The starting design is an 88-residue helical minibinder, and the modelling cannot place it with any certainty on its target, glycine cleavage system protein H from Gemmataceae.

Target sequence: MTEPRTFAMGKYLAVLPSELRYCKNHMWCRVGEEGIHTFGFTSYAVRLMRDVYFLEWRIDAGQHVAARQEIGFIETQKATSGLYAPLAGQVIQINPEVLQDPGLINVDCYGAGWLFQLRADPAETLTVDQYHAHLEAGWENTQRIIKAQMNKLGLEE

Starting design: QTQAELVSEAHDAILERYGDRFSPVLEVLERLGGMPASKESMEFLRELIDEIRRILKSEGEEPGEERMEFFKALNKVQNRFKEEIKAQ

Every structure here is predicted, and every binding outcome is inferred from those structures rather than measured. Each round mutates the current lead, which at first is the starting design.

## Round 1: F71→Y

True or false: compared with the starting design, F71→Y in binder helix 4 changes binding very little.

Prediction: False; binding is expected to deteriorate. Tyrosine adds a polar hydroxyl to the ring, but neither design docks convincingly, so there are no reliable contacts to explain the loss. The binder keeps F71.

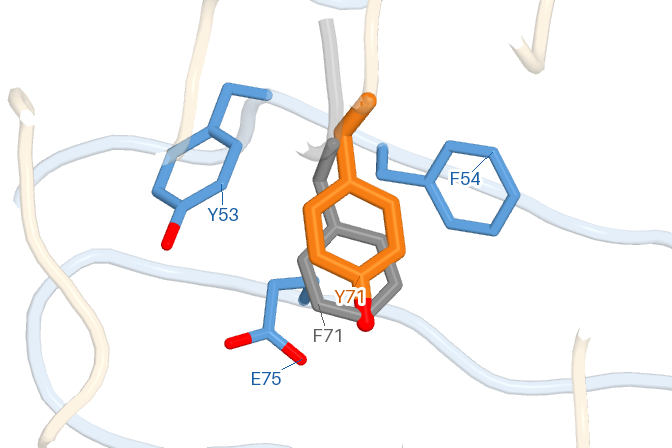
F71→Y with target Y53, F54 and E75; in the close-ups, the old side chain is gray, the new one orange and target residues blue. Throughout, dashed lines are the polar contacts of just the one model drawn; only those that persist from model to model count as bonds in the text.

## Round 2: M68→K and K82→R

True or false: M68→K and K82→R, made together in helix 4, give a weaker binder.

Prediction: False; the modelled binder becomes stronger. It now takes up a definite position, where K68 forms a salt bridge with target D51 and lies against target Y53, while R82 just grazes target E56 and L99. Like methionine, lysine has a long chain that can rest on an aromatic ring, and it adds a positive tip suited to aspartate. That may contribute, but neither mutation is tested alone. Both enter the current lead.

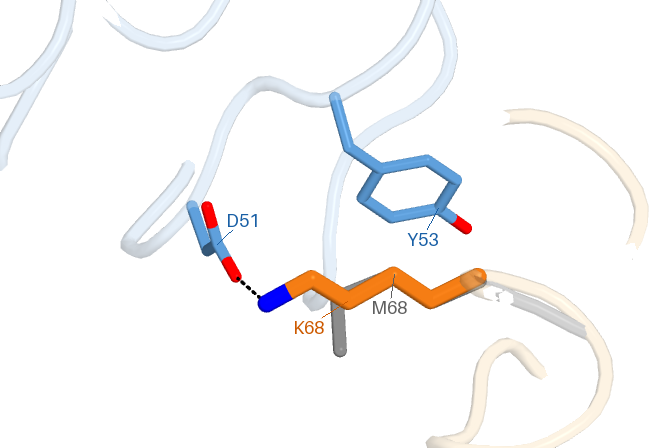
M68→K with target D51 and Y53.

## Round 3: R82→Y

Would R82→Y, late in helix 4, help or hurt the interaction with the target?

Prediction: Neither, really; computed binding stays about the same. Arginine only brushes target E56 and L99, and tyrosine finds no lasting partner. Elsewhere, binder I49 meets target E56, and binder R53 and E62 gain salt bridges to target E70 and K78 respectively, while binder P63 leaves target A79. Position 82 appears peripheral, and the current lead retains R82.

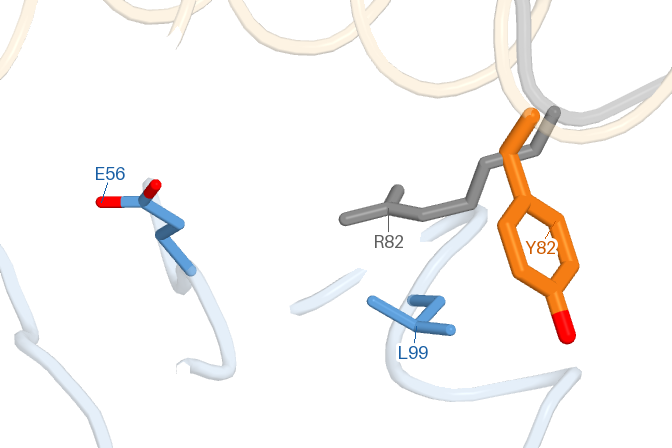
R82→Y with target E56 and L99.

## Round 4: F71→N

True or false: compared with the current lead, F71→N in helix 4 makes little difference to binding.

Prediction: False; modelled binding deteriorates sharply. In the current lead, F71 nestles against target Y53, F54 and E75. With asparagine, the binder loses its defined placement, probably because a small polar amide cannot cover this largely aromatic patch. Since tyrosine also fares worse, albeit in the starting design, the site seems to prefer a wholly nonpolar ring. F71 stays.

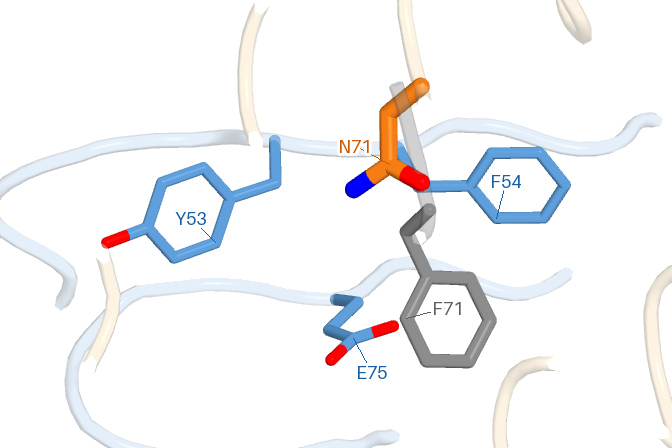
F71→N with target Y53, F54 and E75.

## Round 5: I49→D

True or false: I49→D in helix 3 weakens the binder's hold on the target.

Prediction: True; the predicted hold becomes far weaker. I49 rests on the rings of target F54 and F73, whereas the aspartate variant cannot be placed reliably. The likely cost is the loss of hydrophobic contact together with the burial of a charge that would rather be in water. The mutation is dropped.

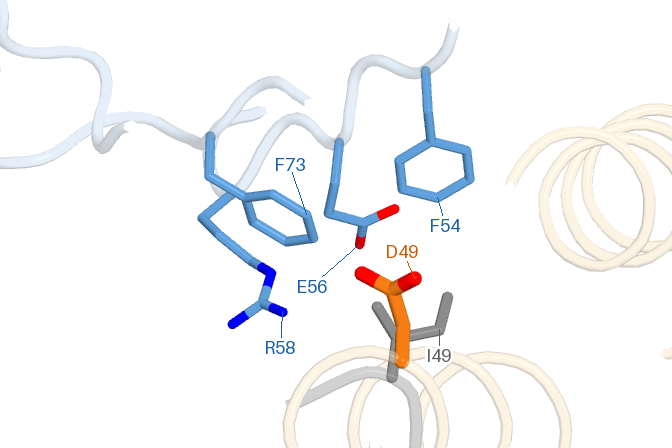
I49→D, with the variant laid onto the earlier design's pose, beside target F54, E56, R58 and F73.

## Round 6: Q78→R

Would Q78→R in helix 4 help or hurt the interaction?

Prediction: Help; computed binding improves. Q78 lies against target F54 and hydrogen-bonds to target E56. Arginine keeps the F54 contact, makes a salt bridge with E56 and hydrogen-bonds to the backbone of target L55. Next door, binder N79 shifts its hydrogen bond from the backbone of target L99 to that of Q100. Greater reach and a positive charge plausibly suit this acidic stretch of strand. R78 joins the current lead.

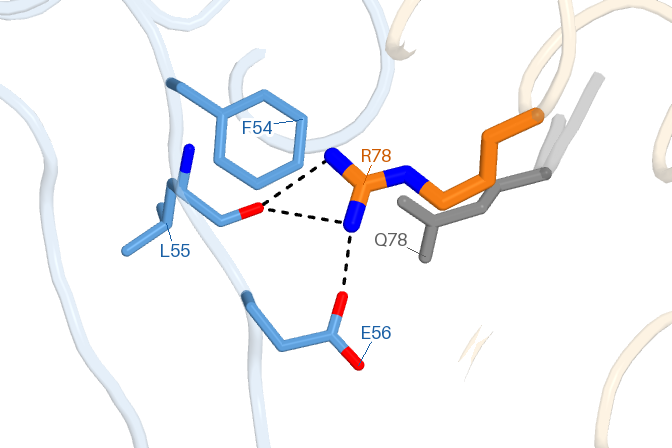
Q78→R with target F54, L55 and E56.

## Round 7: E30→A

True or false: E30→A in helix 2 leaves binding close to that of the current lead.

Prediction: True; expected binding is about the same. Neither glutamate nor alanine engages the target consistently here, which probably explains why removing the charge matters so little. The current lead keeps E30.

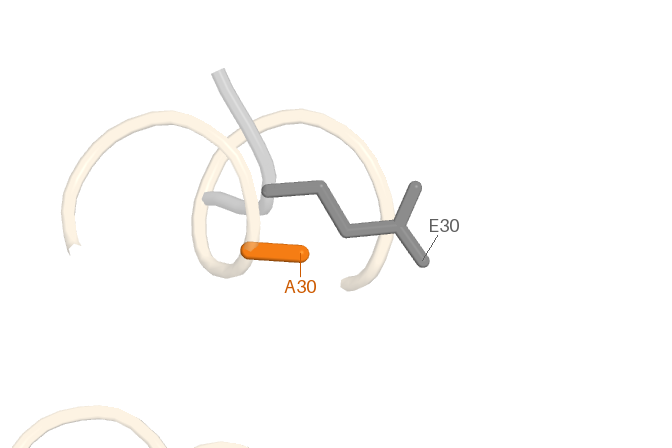
E30→A, with no target residue close enough to draw.

## Round 8: N79→L

True or false: N79→L in helix 4 makes the design a weaker binder.

Prediction: True; it is modelled as weaker. N79 both touches target Q100 and hydrogen-bonds to its backbone. Leucine still touches Q100, but its side chain cannot make that bond, and binder N75 loses its own bond to the same backbone. The spot seems to reward a polar partner more than extra hydrophobic surface. N79 remains.

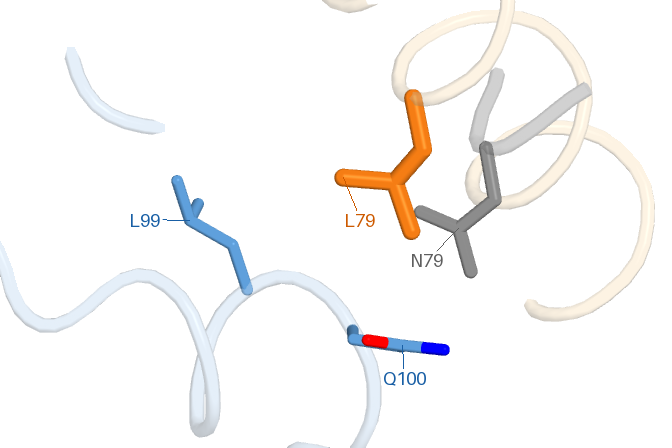
N79→L with target L99 and Q100.

## Round 9: R78→W

Would R78→W in helix 4 help or hurt binding to the target?

Prediction: Hurt, and by a large computed margin. R78 leans on target F54, hydrogen-bonds to the L55 backbone and pairs with E56; with tryptophan, no dependable binding position emerges. A rigid, bulky, uncharged ring presumably cannot reproduce the polar contacts available to flexible arginine or, in part, glutamine. R78 is retained.

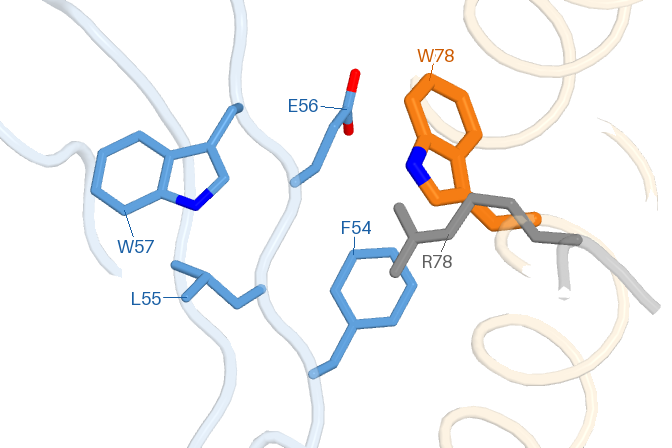
R78→W with target F54, L55, E56 and W57.

## Round 10: N75→L

True or false: compared with the current lead, N75→L in helix 4 changes binding very little.

Prediction: False; modelled binding improves. N75 contacts target F54 and hydrogen-bonds to the backbone of target Q100. Leucine gives up that bond and settles against both F54 and target P102. Binder R78 also gains contact with target L99, including a hydrogen bond to its backbone, while binder R67 loses a hydrogen bond to target T80. A good nonpolar fit, with the adjustments around it, apparently outweighs the lost bonds. L75 is carried forward.

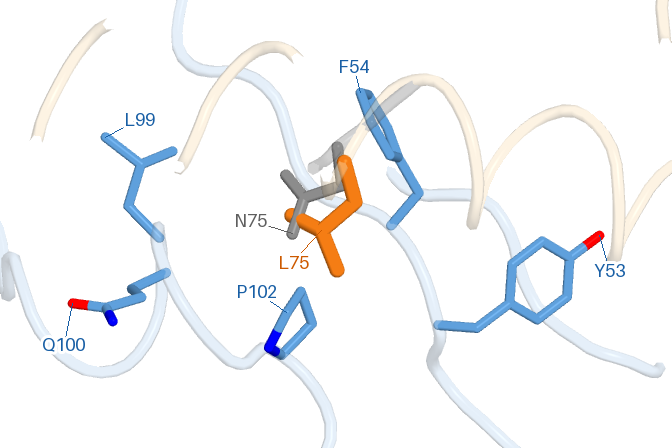
N75→L with target Y53, F54, L99, Q100 and P102.

## Round 11: N79→P

True or false: N79→P in helix 4 weakens binding.

Prediction: True; binding is expected to be far weaker. N79 sits against target Q100 and bonds to its backbone, but the proline variant has no clear docking position. Like leucine, proline cannot donate that hydrogen bond. It also lacks the backbone NH that a helix relies on, so distortion of helix 4 may explain the heavier loss. The current lead is unchanged.

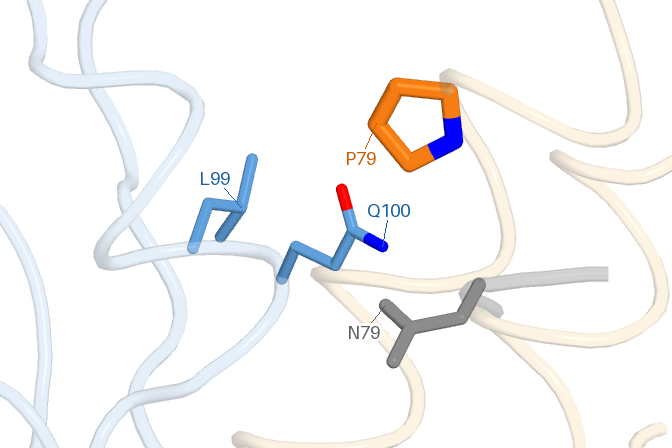
N79→P, with the variant laid onto the earlier design's pose, beside target L99 and Q100.

## Round 12: S58→A

Would S58→A in helix 3 help or hurt the interaction?

Prediction: Neither, really; computed binding hardly moves. Alanine generally favors a helix more than serine does, but neither residue stays in touch with the target, and any benefit to the fold does not show in the outcome. S58 stays.

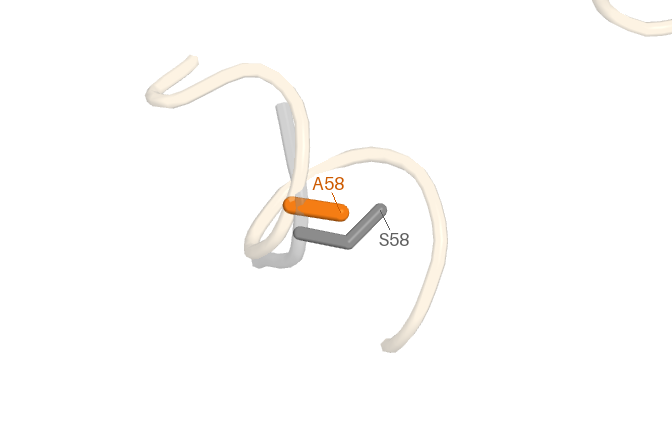
S58→A, with no target residue near enough to show.

## Round 13: L75→I

True or false: L75→I in helix 4 has little effect on the current lead's binding.

Prediction: False; modelled binding deteriorates. Both isomers touch target F54 and P102, and binder I49 even gains contact with target E56, so the contacts alone do not explain the decline. Isoleucine branches closer to the backbone, which may suit the helix or the local shape less well. The binder keeps L75.

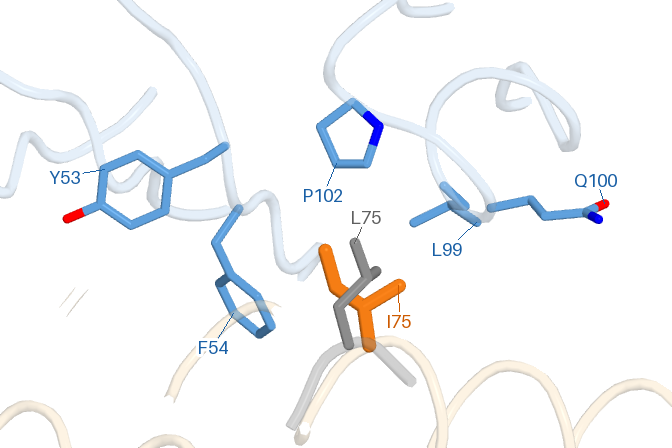
L75→I with target Y53, F54, L99, Q100 and P102.

## Round 14: F70→M

True or false: F70→M in helix 4 makes the design a weaker binder.

Prediction: False; it is computed to be stronger. Neither residue at position 70 has a persistent contact with the target, but binder R53 gains a salt bridge with target E75. Flexible methionine may let the binder's helices settle differently, though such an indirect effect is only a guess. M70 becomes part of the current lead.

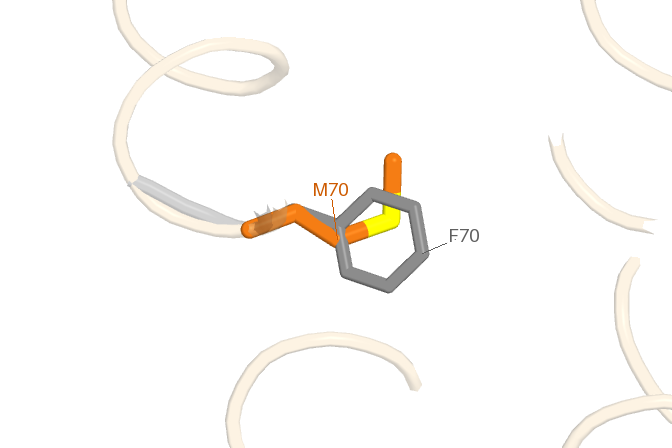
F70→M, with no target residue within drawing range.

## Round 15: M42→L and I49→V

Would M42→L and I49→V, made together in helix 3, help or hurt the interaction?

Prediction: Neither, really; expected binding is much the same. Position 42 has no regular target partner before or after. Valine at 49 is smaller than isoleucine but still reaches target F54 and F73, apparently preserving the hydrophobic contact that aspartate cannot offer. Neither mutation is adopted.

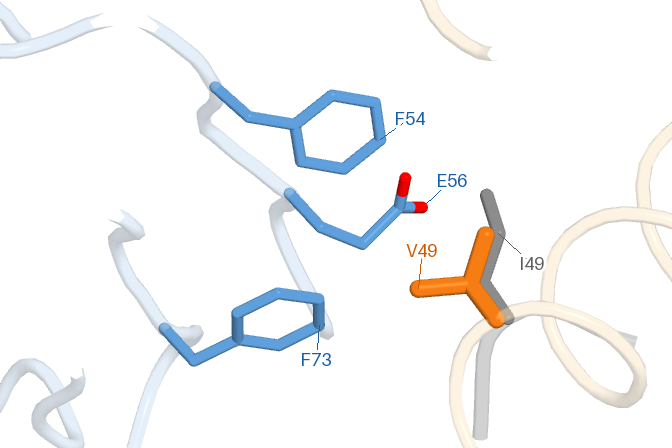
I49→V with target F54, E56 and F73.

## Round 16: M42→L

True or false: compared with the current lead, M42→L alone changes binding very little.

Prediction: True; modelled binding barely shifts. One nonpolar side chain replaces another in helix 3, and neither holds a contact with the target. This suggests that both mutations of round 15 are roughly neutral, with no gain masking a loss. M42 remains.

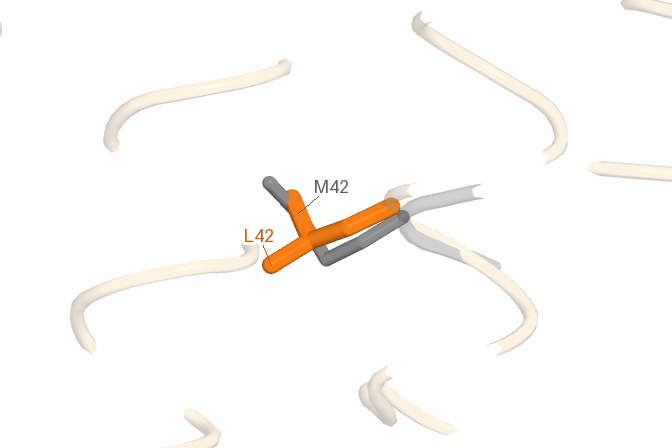
M42→L, with no target residue close enough to appear.

## The final design

The best design is the one from round 14, carrying M68→K, F70→M, N75→L, Q78→R and K82→R. It is predicted to bind far better than the starting design, and its interface is modelled with confidence.

Final sequence: QTQAELVSEAHDAILERYGDRFSPVLEVLERLGGMPASKESMEFLRELIDEIRRILKSEGEEPGEERKEMFKALLKVRNRFREEIKAQ

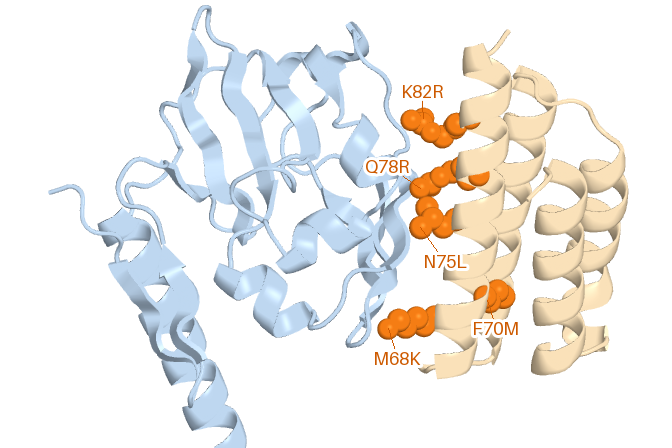
The whole final complex, with the target pale blue, the binder pale orange and side chains that differ from the start as orange spheres.

## What this target wants

The predictions favor nonpolar cover for the target's aromatic residues Y53, F54 and F73, supplied by binder helices 3 and 4. Among the residues tried, that means phenylalanine at binder position 71, leucine at 75, and isoleucine or valine at 49.

Around this center, they favor well-matched polar groups: arginine at binder position 78 for target E56 and the L55 and L99 backbones, and asparagine at 79 for the target's Q100 backbone. In the final model, salt bridges also join binder K68 to target D51, binder D50 to target R58, and binder R53 and R67 to target E75, although R53 lies near the like charge of target R58. Binder P63 and R67 rest against target A79 and T80 respectively. The separate worth of these further contacts is untested. Methionine is favored at binder position 70 without a steady contact of its own, while the substitutions tried alone at 30, 42, 58 and 82 matter little.

The predictions argue against added polarity at binder position 71, a negative charge at 49, isoleucine in place of leucine at 75, a bulky ring at 78, and loss of the hydrogen-bond donor at 79, above all to proline.